User: A valine on one strand of my target, a bacterial 8-oxo-dGTP diphosphatase, lies against a cluster of side chains from a 79-residue minibinder.

The target sequence is: MISEASPVWIHVVAAVIYNSRQQILLAQRPLHKHQGGKWEFPGGKVEPHELATTALKRELWEELGIEADLATMRPLIEIKHSYPDKNICLDVWTVYQFQHEPIGRERQVIAWFELAELANLDFPAANQPILQKLFAQMS

The starting binder is: MTITEEAEEMAKMSKEERLEKVKKLAEEGYDRLFQIIANYLIIKARAKGNQEKLLKAQDMFHKDPSLETAEEILKLIDQ

Modelled complex:
């Protein structure tokens, strides 16, 4: 007698990446993808049995060509969403140290923004708690 | 120079100087050139929210990463 049913969760990591000017790196979703043209925090899915910080380091290398410093990654917020077809855990970390210049290795636009500028950018609604967390830390 | 620094420098150039800079940067690779041009457009658009041009530029470059496309994007920005 073995229970096989468990909710399928998609574990996603994302990074708030700071430079020395305290600006935040964002990537713009390609036009042809879901929610194309919106801005997002770099990241991706966590693989089975992969630590969140390991997954984030791997995703940042793949997408941006940077080597993030695992020792300086700090958890920021965890966000859980239920959609009609899936459950998502969005696990958000800050990244302050990395090597190499970021470049959009998937031909996505990337750019550095002041924190205050994020209020004027178009983000997926699911990312709004990240913005609220960041703005709350200003004070 | 970083991508951001290159884009800031392009914002200080004349139209003719930007075109020449684009030709030189193209010799070093189109992915970096695209990021520089996109960041220049972001600088130009900040006060006006010029996202439609940025999305069009992204689509154009995604379809054809070439010097000709880079020059067309630059003309779109500099209209």
């Amino acid at each position: 007698m073995i229970s096989e049913a468990s909710p399928v969760w998609i574990h996603v990591v994302a990074a708030v990446i700071y430079n020395s000017r305290q600006q935040i790196l964002l990537a713009q979703r390609p036009l042809h993808k879901h929610q194309g043209g919106k801005w997002e925090f770099p990241g991706g899915k966590v693989e089975p049995h992969e630590l969140a910080t390991t997954a984030l380091k791997r995703e940042l290398w793949e997408e941006l060509g940077i080597e993030a410093d695992l020792a300086t990654m700090r958890p920021l917020i965890e966000i859980k969403h239920s959609y009609p077809d899936k459950n998502i855990c969005l696990d958000v970390w800050t990244v302050y140290q990395f090597q190499h210049e970021p470049i959009g290795r998937e031909r996505q636009v990337i750019a550095w923004f002041e924190l205050a500028e994020l209020a004027n950018l178009d983000f997926p609604a699911a990312n709004q708690p990240i913005l609220q967390k960041l703005f709350a830390q200003m004070s | 120079m970083t991508i951001t620094e290159e884009a800031e420098e392009m914002a200080k150039m004349s139209k003719e100087e930007r075109l020449e800079k684009v030709k030189k940067l193209a010799e070093e690779g189109y992915d970096r050139l695209f990021q520089i041009i996109a960041n220049y457009l972001i600088i130009k658009a900040r006060a006006k929210g010029n996202q439609e041009k940025l999305l069009k530029a992204q689509d154009m470059f995604h379809k054809d990463p070439s010097l000709e496309t880079a020059e067309e994007i630059l003309k779109l920005i500099d209209q």

How do they fit together?

Model: The structures and binding effects here all come from computation, not measurement. That valine is the target's Val109, covered by Phe34, Ala38, Leu54 and Gln58 from the binder's third and fourth helices. Binder Gln35 and Asn39 hydrogen-bond to the neighbouring target backbone, while binder Glu8, Asp31 and Arg32 form salt bridges with target Arg21, Arg107 and Glu101, respectively.

User: Taking that binder as the working design, what does Ile42Phe/Asp59Trp do?

Model: Predicted binding is greatly reduced. Originally, Ile42 rests on the target's Phe113 and Asp59 on its Leu31. The aromatic replacements may be too bulky, but the variant has no reliable pose to show whether either is responsible.

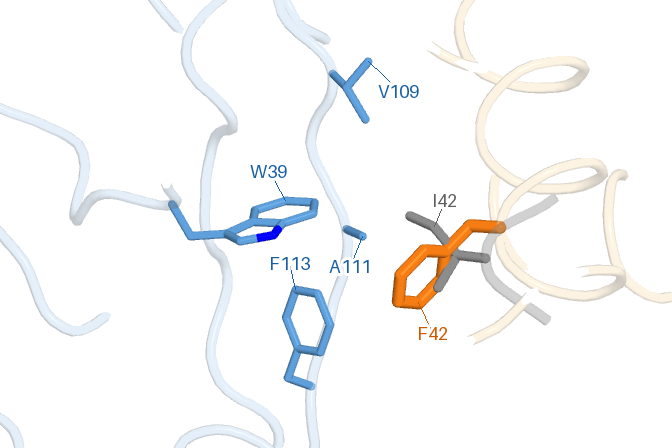
Ile42Phe near target Trp39, Val109, Ala111 and Phe113, with the old side chain gray, the new one orange and target residues blue. These views use one predicted model apiece and draw its polar contacts as dashes; some don't hold up in repeat predictions, and the text doesn't count them.

User: And Asp31Phe/Ile42Val?

Model: It ranks worse. Phe31 lies against target Arg107 but cannot keep the aspartate's salt bridge, while the smaller Val42 still reaches target Phe113. Binder Pro65 also loses Arg107. The missing charge pair is a plausible cause, though neither substitution is isolated.

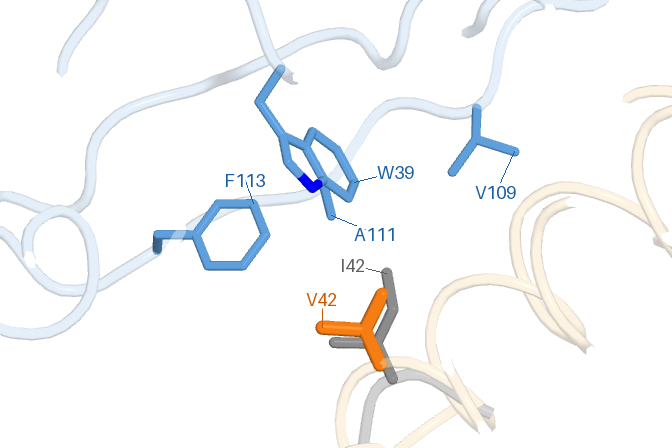
Ile42Val beside target Trp39, Val109, Ala111 and Phe113.

User: What about Gln35Met/Ala38Leu/Leu54Trp/Gln58Glu?

Model: The modelled interaction gets much weaker, with no dependable pose. Methionine cannot reproduce Gln35's hydrogen bonds to the target backbone at Gln108 and Ile110. The other three positions all touch target Val109, so added bulk or charge may disturb that fit.

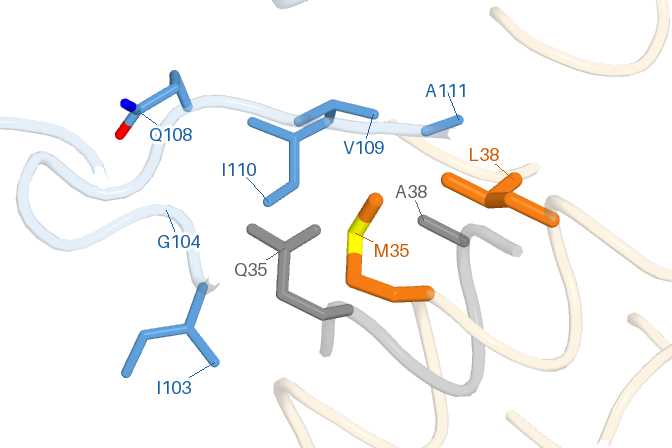
Gln35Met and Ala38Leu with target Ile103, Gly104 and Gln108 through Ala111.

User: How does Thr4Gln/Gln51Asn fare?

Model: Predicted binding is greatly improved, and this becomes the working design. Thr4, in the first helix, only grazes target Trp112, whereas the longer Gln4 lies against the ring and hydrogen-bonds to target Gln23. Position 51 makes only glancing contacts before and after. That suggests Gln4 matters more, although the two arrive together.

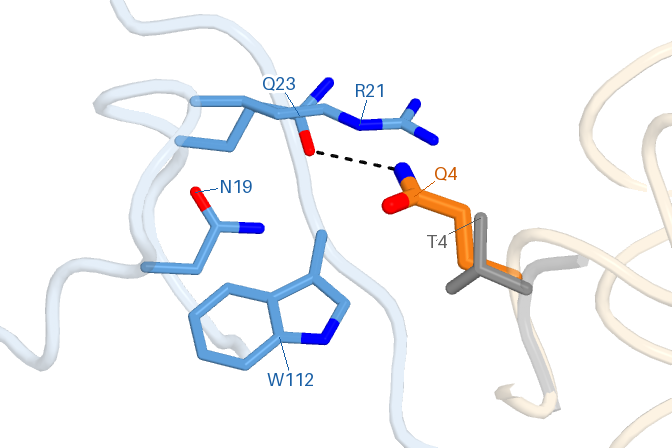
Thr4Gln among target Asn19, Arg21, Gln23 and Trp112.

User: What happens with Glu52Lys?

Model: Predicted binding is essentially unchanged, so Glu52 stays. Neither side chain makes lasting contact with the target from this spot on the fourth helix, which probably explains why reversing the charge matters little.

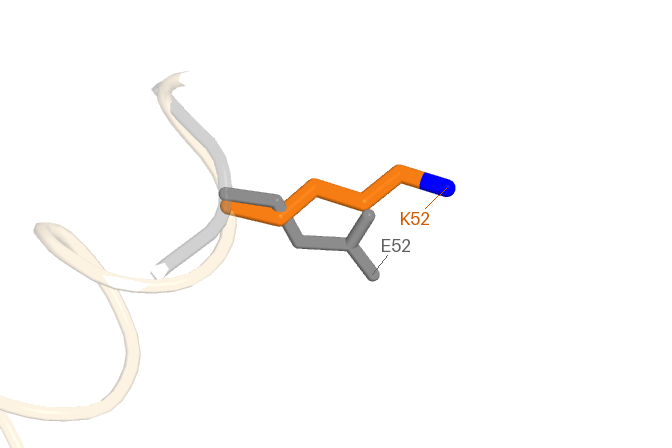
Glu52Lys, with no target residue close enough to draw.

User: And Asp59Glu/His62Gln?

Model: It ranks about the same and is not adopted. Either acid at 59 only brushes target Leu31. Gln62 gives up the histidine's hydrogen bond to the backbone of target Arg107, so that bond appears dispensable here.

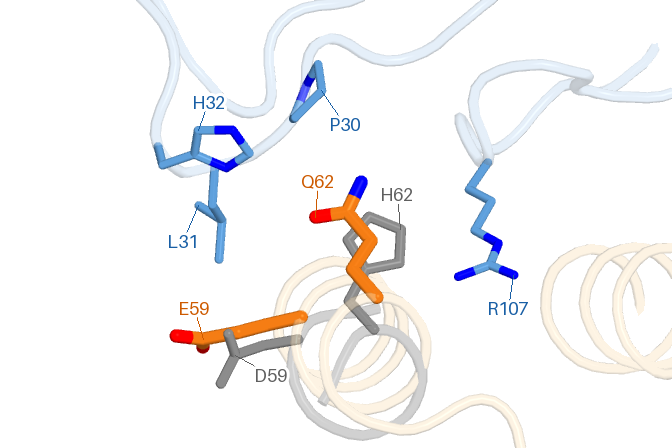
His62Gln and Asp59Glu near target Pro30, Leu31, His32 and Arg107.

User: What does Ala47Val/Asn50Ala do?

Model: The modelled interaction holds level, and the working design stays. Unlike alanine, Val47 reaches the target's hydrophobic Phe113 and Leu121, while position 50 remains off the interface. The added contact brings no evident benefit in this pairing.

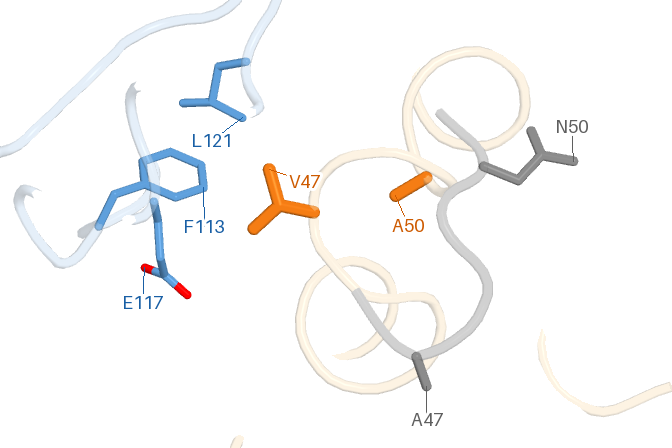
Ala47Val and Asn50Ala with target Phe113, Glu117 and Leu121, the old binder laid onto the new pose.

User: How about Thr2Met/Gln4Val/Glu5Gln/Asp31Leu?

Model: That ranks far worse and yields no trustworthy pose. Valine cannot form Gln4's hydrogen bond to target Gln23, nor leucine Asp31's salt bridge to target Arg107. Thr2's contact with target Glu101 and Glu5's faint one with target Arg21 are also at stake, so the cause cannot be assigned.

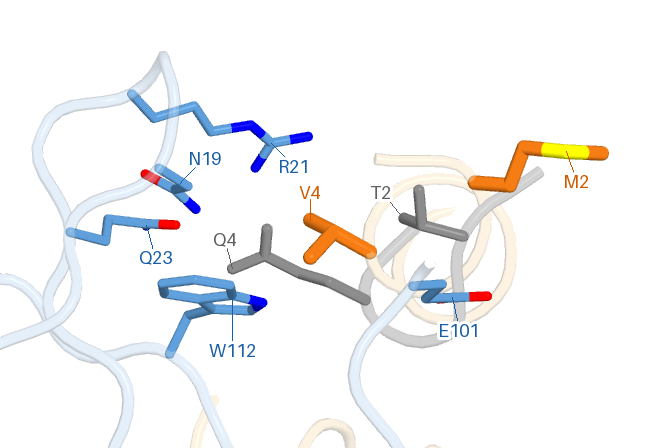
Gln4Val and Thr2Met near target Arg21, Gln23, Glu101 and Trp112, the variant laid onto the earlier design's pose.

User: And Ala45Glu/Ala47Val/His62Gln/Glu72Lys?

Model: Predicted binding is improved, and all four join the working design. The contacts do not explain why. Positions 45, 47 and 72 have no steady target partner before or after, Gln62 trades the backbone bond to target Arg107 for light contact, and binder Thr2 leaves target Glu101.

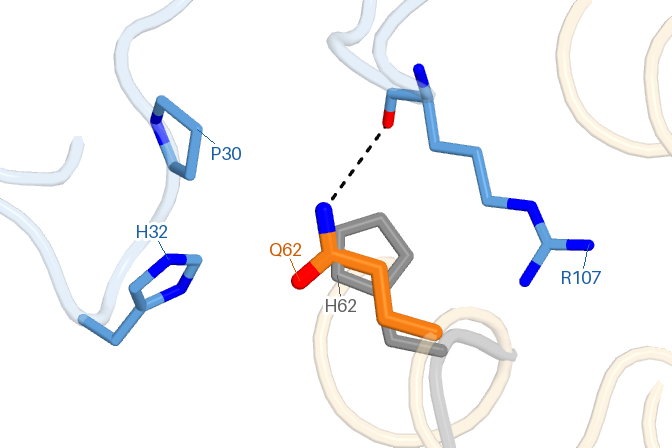
His62Gln beside target Pro30, His32 and Arg107.

User: What about Glu5Asp/Glu8Lys/Arg32Gln/Phe34Ser?

Model: The modelled interaction becomes far weaker. Asp5 gains a salt bridge to target Arg21, but Lys8 puts a positive charge beside that arginine where Glu8 paired with it. Gln32 loses the salt bridge to target Glu101 and most contact with Ile103, and Ser34 no longer covers target Val109. Together, these losses seem to outweigh the new pair.

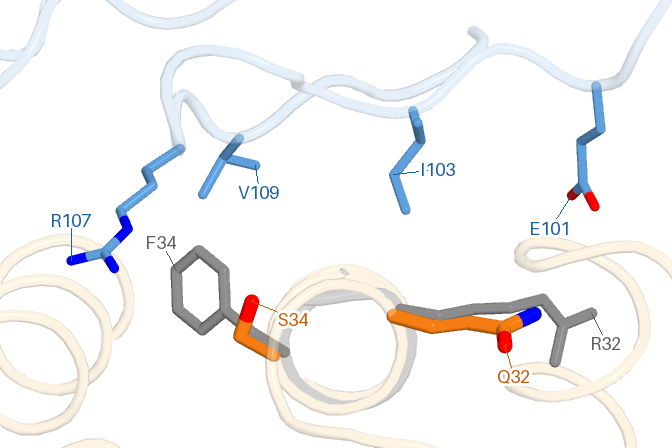
Arg32Gln and Phe34Ser with target Glu101, Ile103, Arg107 and Val109.

User: How does Leu19Lys/Arg46Gly do?

Model: It ranks better and is carried forward. Neither position holds the target before or after, since Arg46 has already lost its starting contacts with target Trp112 and Glu117. Elsewhere, binder Val47 settles onto target Phe113 and Leu121, and binder Gln35 onto target Ile103. A flexible glycine in the loop may let its neighbour fit better, but that is an inference.

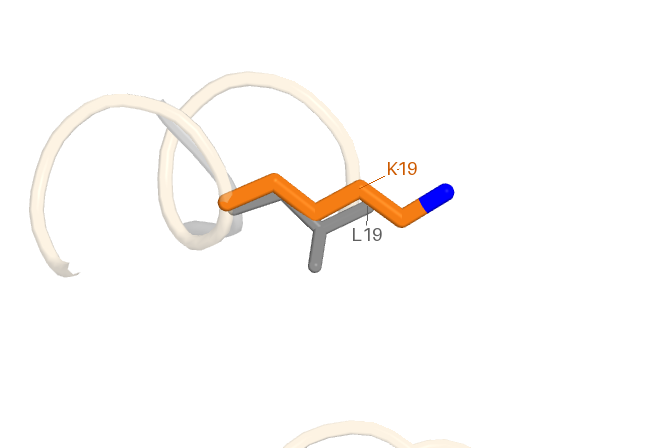
Leu19Lys, with no target residue near enough to show.

User: And Gln58Thr?

Model: There is no appreciable change in predicted binding, so Gln58 remains. The glutamine rests on target Val109 and hydrogen-bonds to its backbone, while the shorter threonine merely skims Val109 and Arg107. Those glutamine contacts seem replaceable in this design.

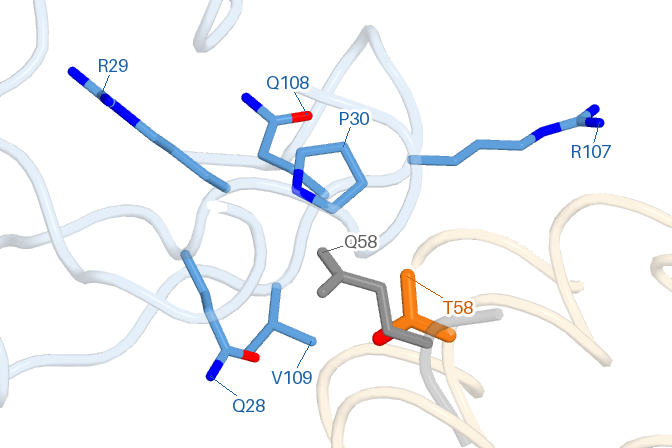
Gln58Thr near target Gln28, Pro30, Arg107 and Val109.

User: What does Asn50Ala do by itself?

Model: The modelled interaction gets stronger, and Ala50 enters the working design. Neither residue contacts the target steadily, but the fourth helix's contacts shift. Leu55 gains target Gln28 and Leu31, and Gln58 moves its backbone bond from target Val109 to Arg107. Meanwhile Leu54 loses target Trp39, and Gln62 loses a backbone bond it had formed to Arg107. Alanine favors helices, which may help, yet it gave no gain earlier alongside Ala47Val, so context seems to matter.

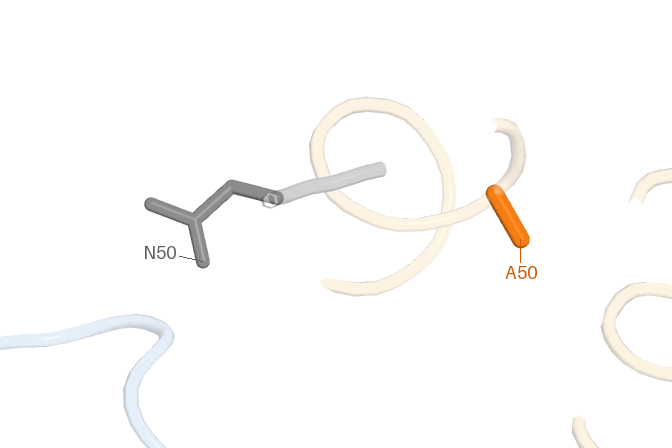
Asn50Ala, the old binder laid onto the new pose, with no target residue close enough to draw.

User: How about Asn51His?

Model: The ranking barely moves, and Asn51 is retained. By now the asparagine hydrogen-bonds to target Gln28. Histidine sits against target Gly37 instead, and binder Leu55 loses Gln28, apparently a roughly even exchange.

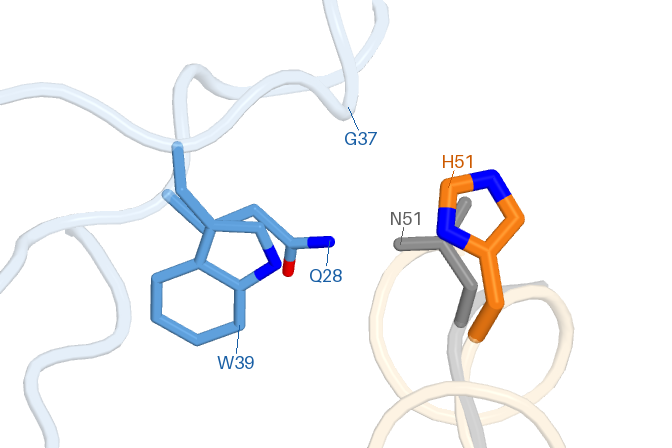
Asn51His with target Gln28, Gly37 and Trp39.

User: And Gln4Asp/Ile42Val/Leu54Val/Pro65Ile?

Model: Predicted binding is sharply reduced, and no pose is credible. Gln4 now hydrogen-bonds to target Arg21 and Gln23 while lying on Trp112, a span aspartate may be too short for. The design also changes Leu54 on target Val109, Pro65 on target Arg107 and the lightly engaged Ile42, so no single substitution accounts for it.

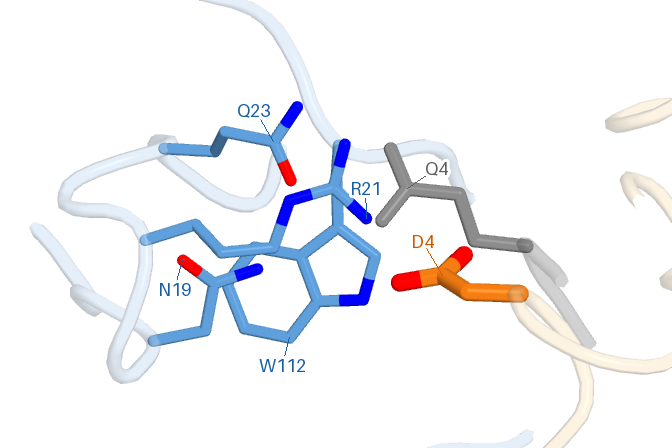
Gln4Asp among target Asn19, Arg21, Gln23 and Trp112.

User: What happens with Glu8Val/Leu54Ile?

Model: It ranks much worse. Val8 abandons the salt bridge to target Arg21, and binder Gln4 loses its hydrogen bond to the same arginine. Ile54 still touches target Val109, though binder Phe61 comes off target Arg107. Releasing Arg21 is a likely cause, but isoleucine's different shape could contribute.

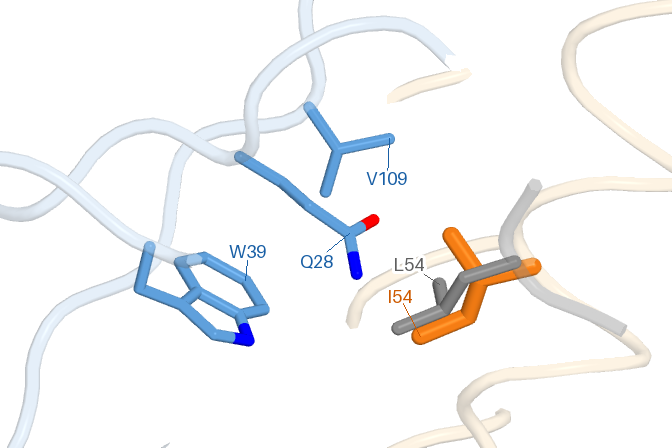
Leu54Ile beside target Gln28, Trp39 and Val109.

User: And Gln4Phe/Gln58Val?

Model: The modelled interaction weakens greatly. Phe4 lies on target Ile110, Ala111 and Trp112 but cannot hydrogen-bond to Arg21 or Gln23. Val58 loses the backbone bond to target Arg107 and close contact with Pro30 and Val109, and binder Asn51 and Leu55 both release target Gln28. Since threonine was tolerated at 58, position 4 is the likelier cause, though that was in an earlier working design.

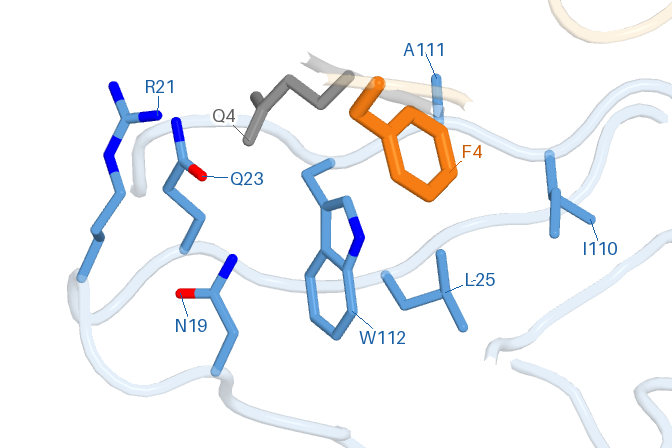
Gln4Phe with target Arg21, Gln23, Ile110, Ala111 and Trp112.

User: Which design is best overall?

Model: The one carrying Thr4Gln/Leu19Lys/Ala45Glu/Arg46Gly/Ala47Val/Asn50Ala/Gln51Asn/His62Gln/Glu72Lys. It ranks far better than the start, and its interface is confidently predicted.

Its sequence is: MTIQEEAEEMAKMSKEERKEKVKKLAEEGYDRLFQIIANYLIIKEGVKGANEKLLKAQDMFQKDPSLETAEKILKLIDQ

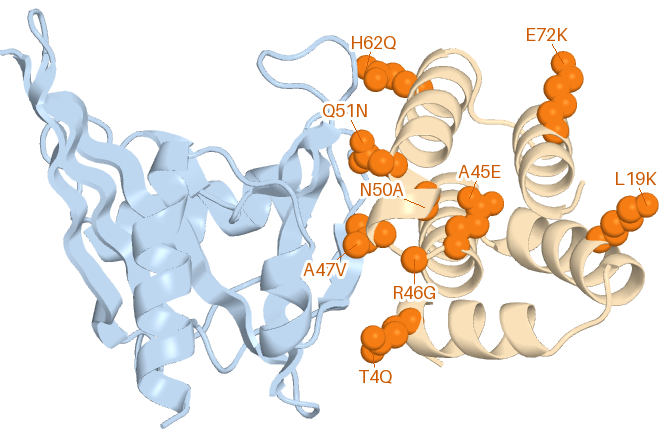
The whole final complex, target pale blue and binder pale orange, with side chains that differ from the start as orange spheres.

User: So what does this target want from a binder?

Model: The predictions favor a snug, mostly hydrophobic cover for target Val109, supplied by binder Phe34, Ala38 and Leu54. Beside it, the amides of binder Gln35 and Asn39 bond to the target backbone at Gln108 and Ile110. At binder position 4, they favor glutamine, long enough to lie on target Trp112 and polar enough to bond to Arg21 and Gln23.

They also favor complementary charges, with acids at binder positions 8 and 31 facing target Arg21 and Arg107, and arginine at 32 facing target Glu101. Binder Val47 and Leu55 extend the nonpolar contact toward target Phe113 and Leu31. Positions 51, 52, 58, 59 and 62 tolerate some change, and substitutions away from direct contact, such as Ala50, can help in the right context.

The predictions argue against replacing those polar partners with hydrophobic residues, placing positive charge beside target Arg21, or adding bulk around target Val109 and Phe113. Those warnings come from combined substitutions, so they are firmer as patterns than as rules for any one position.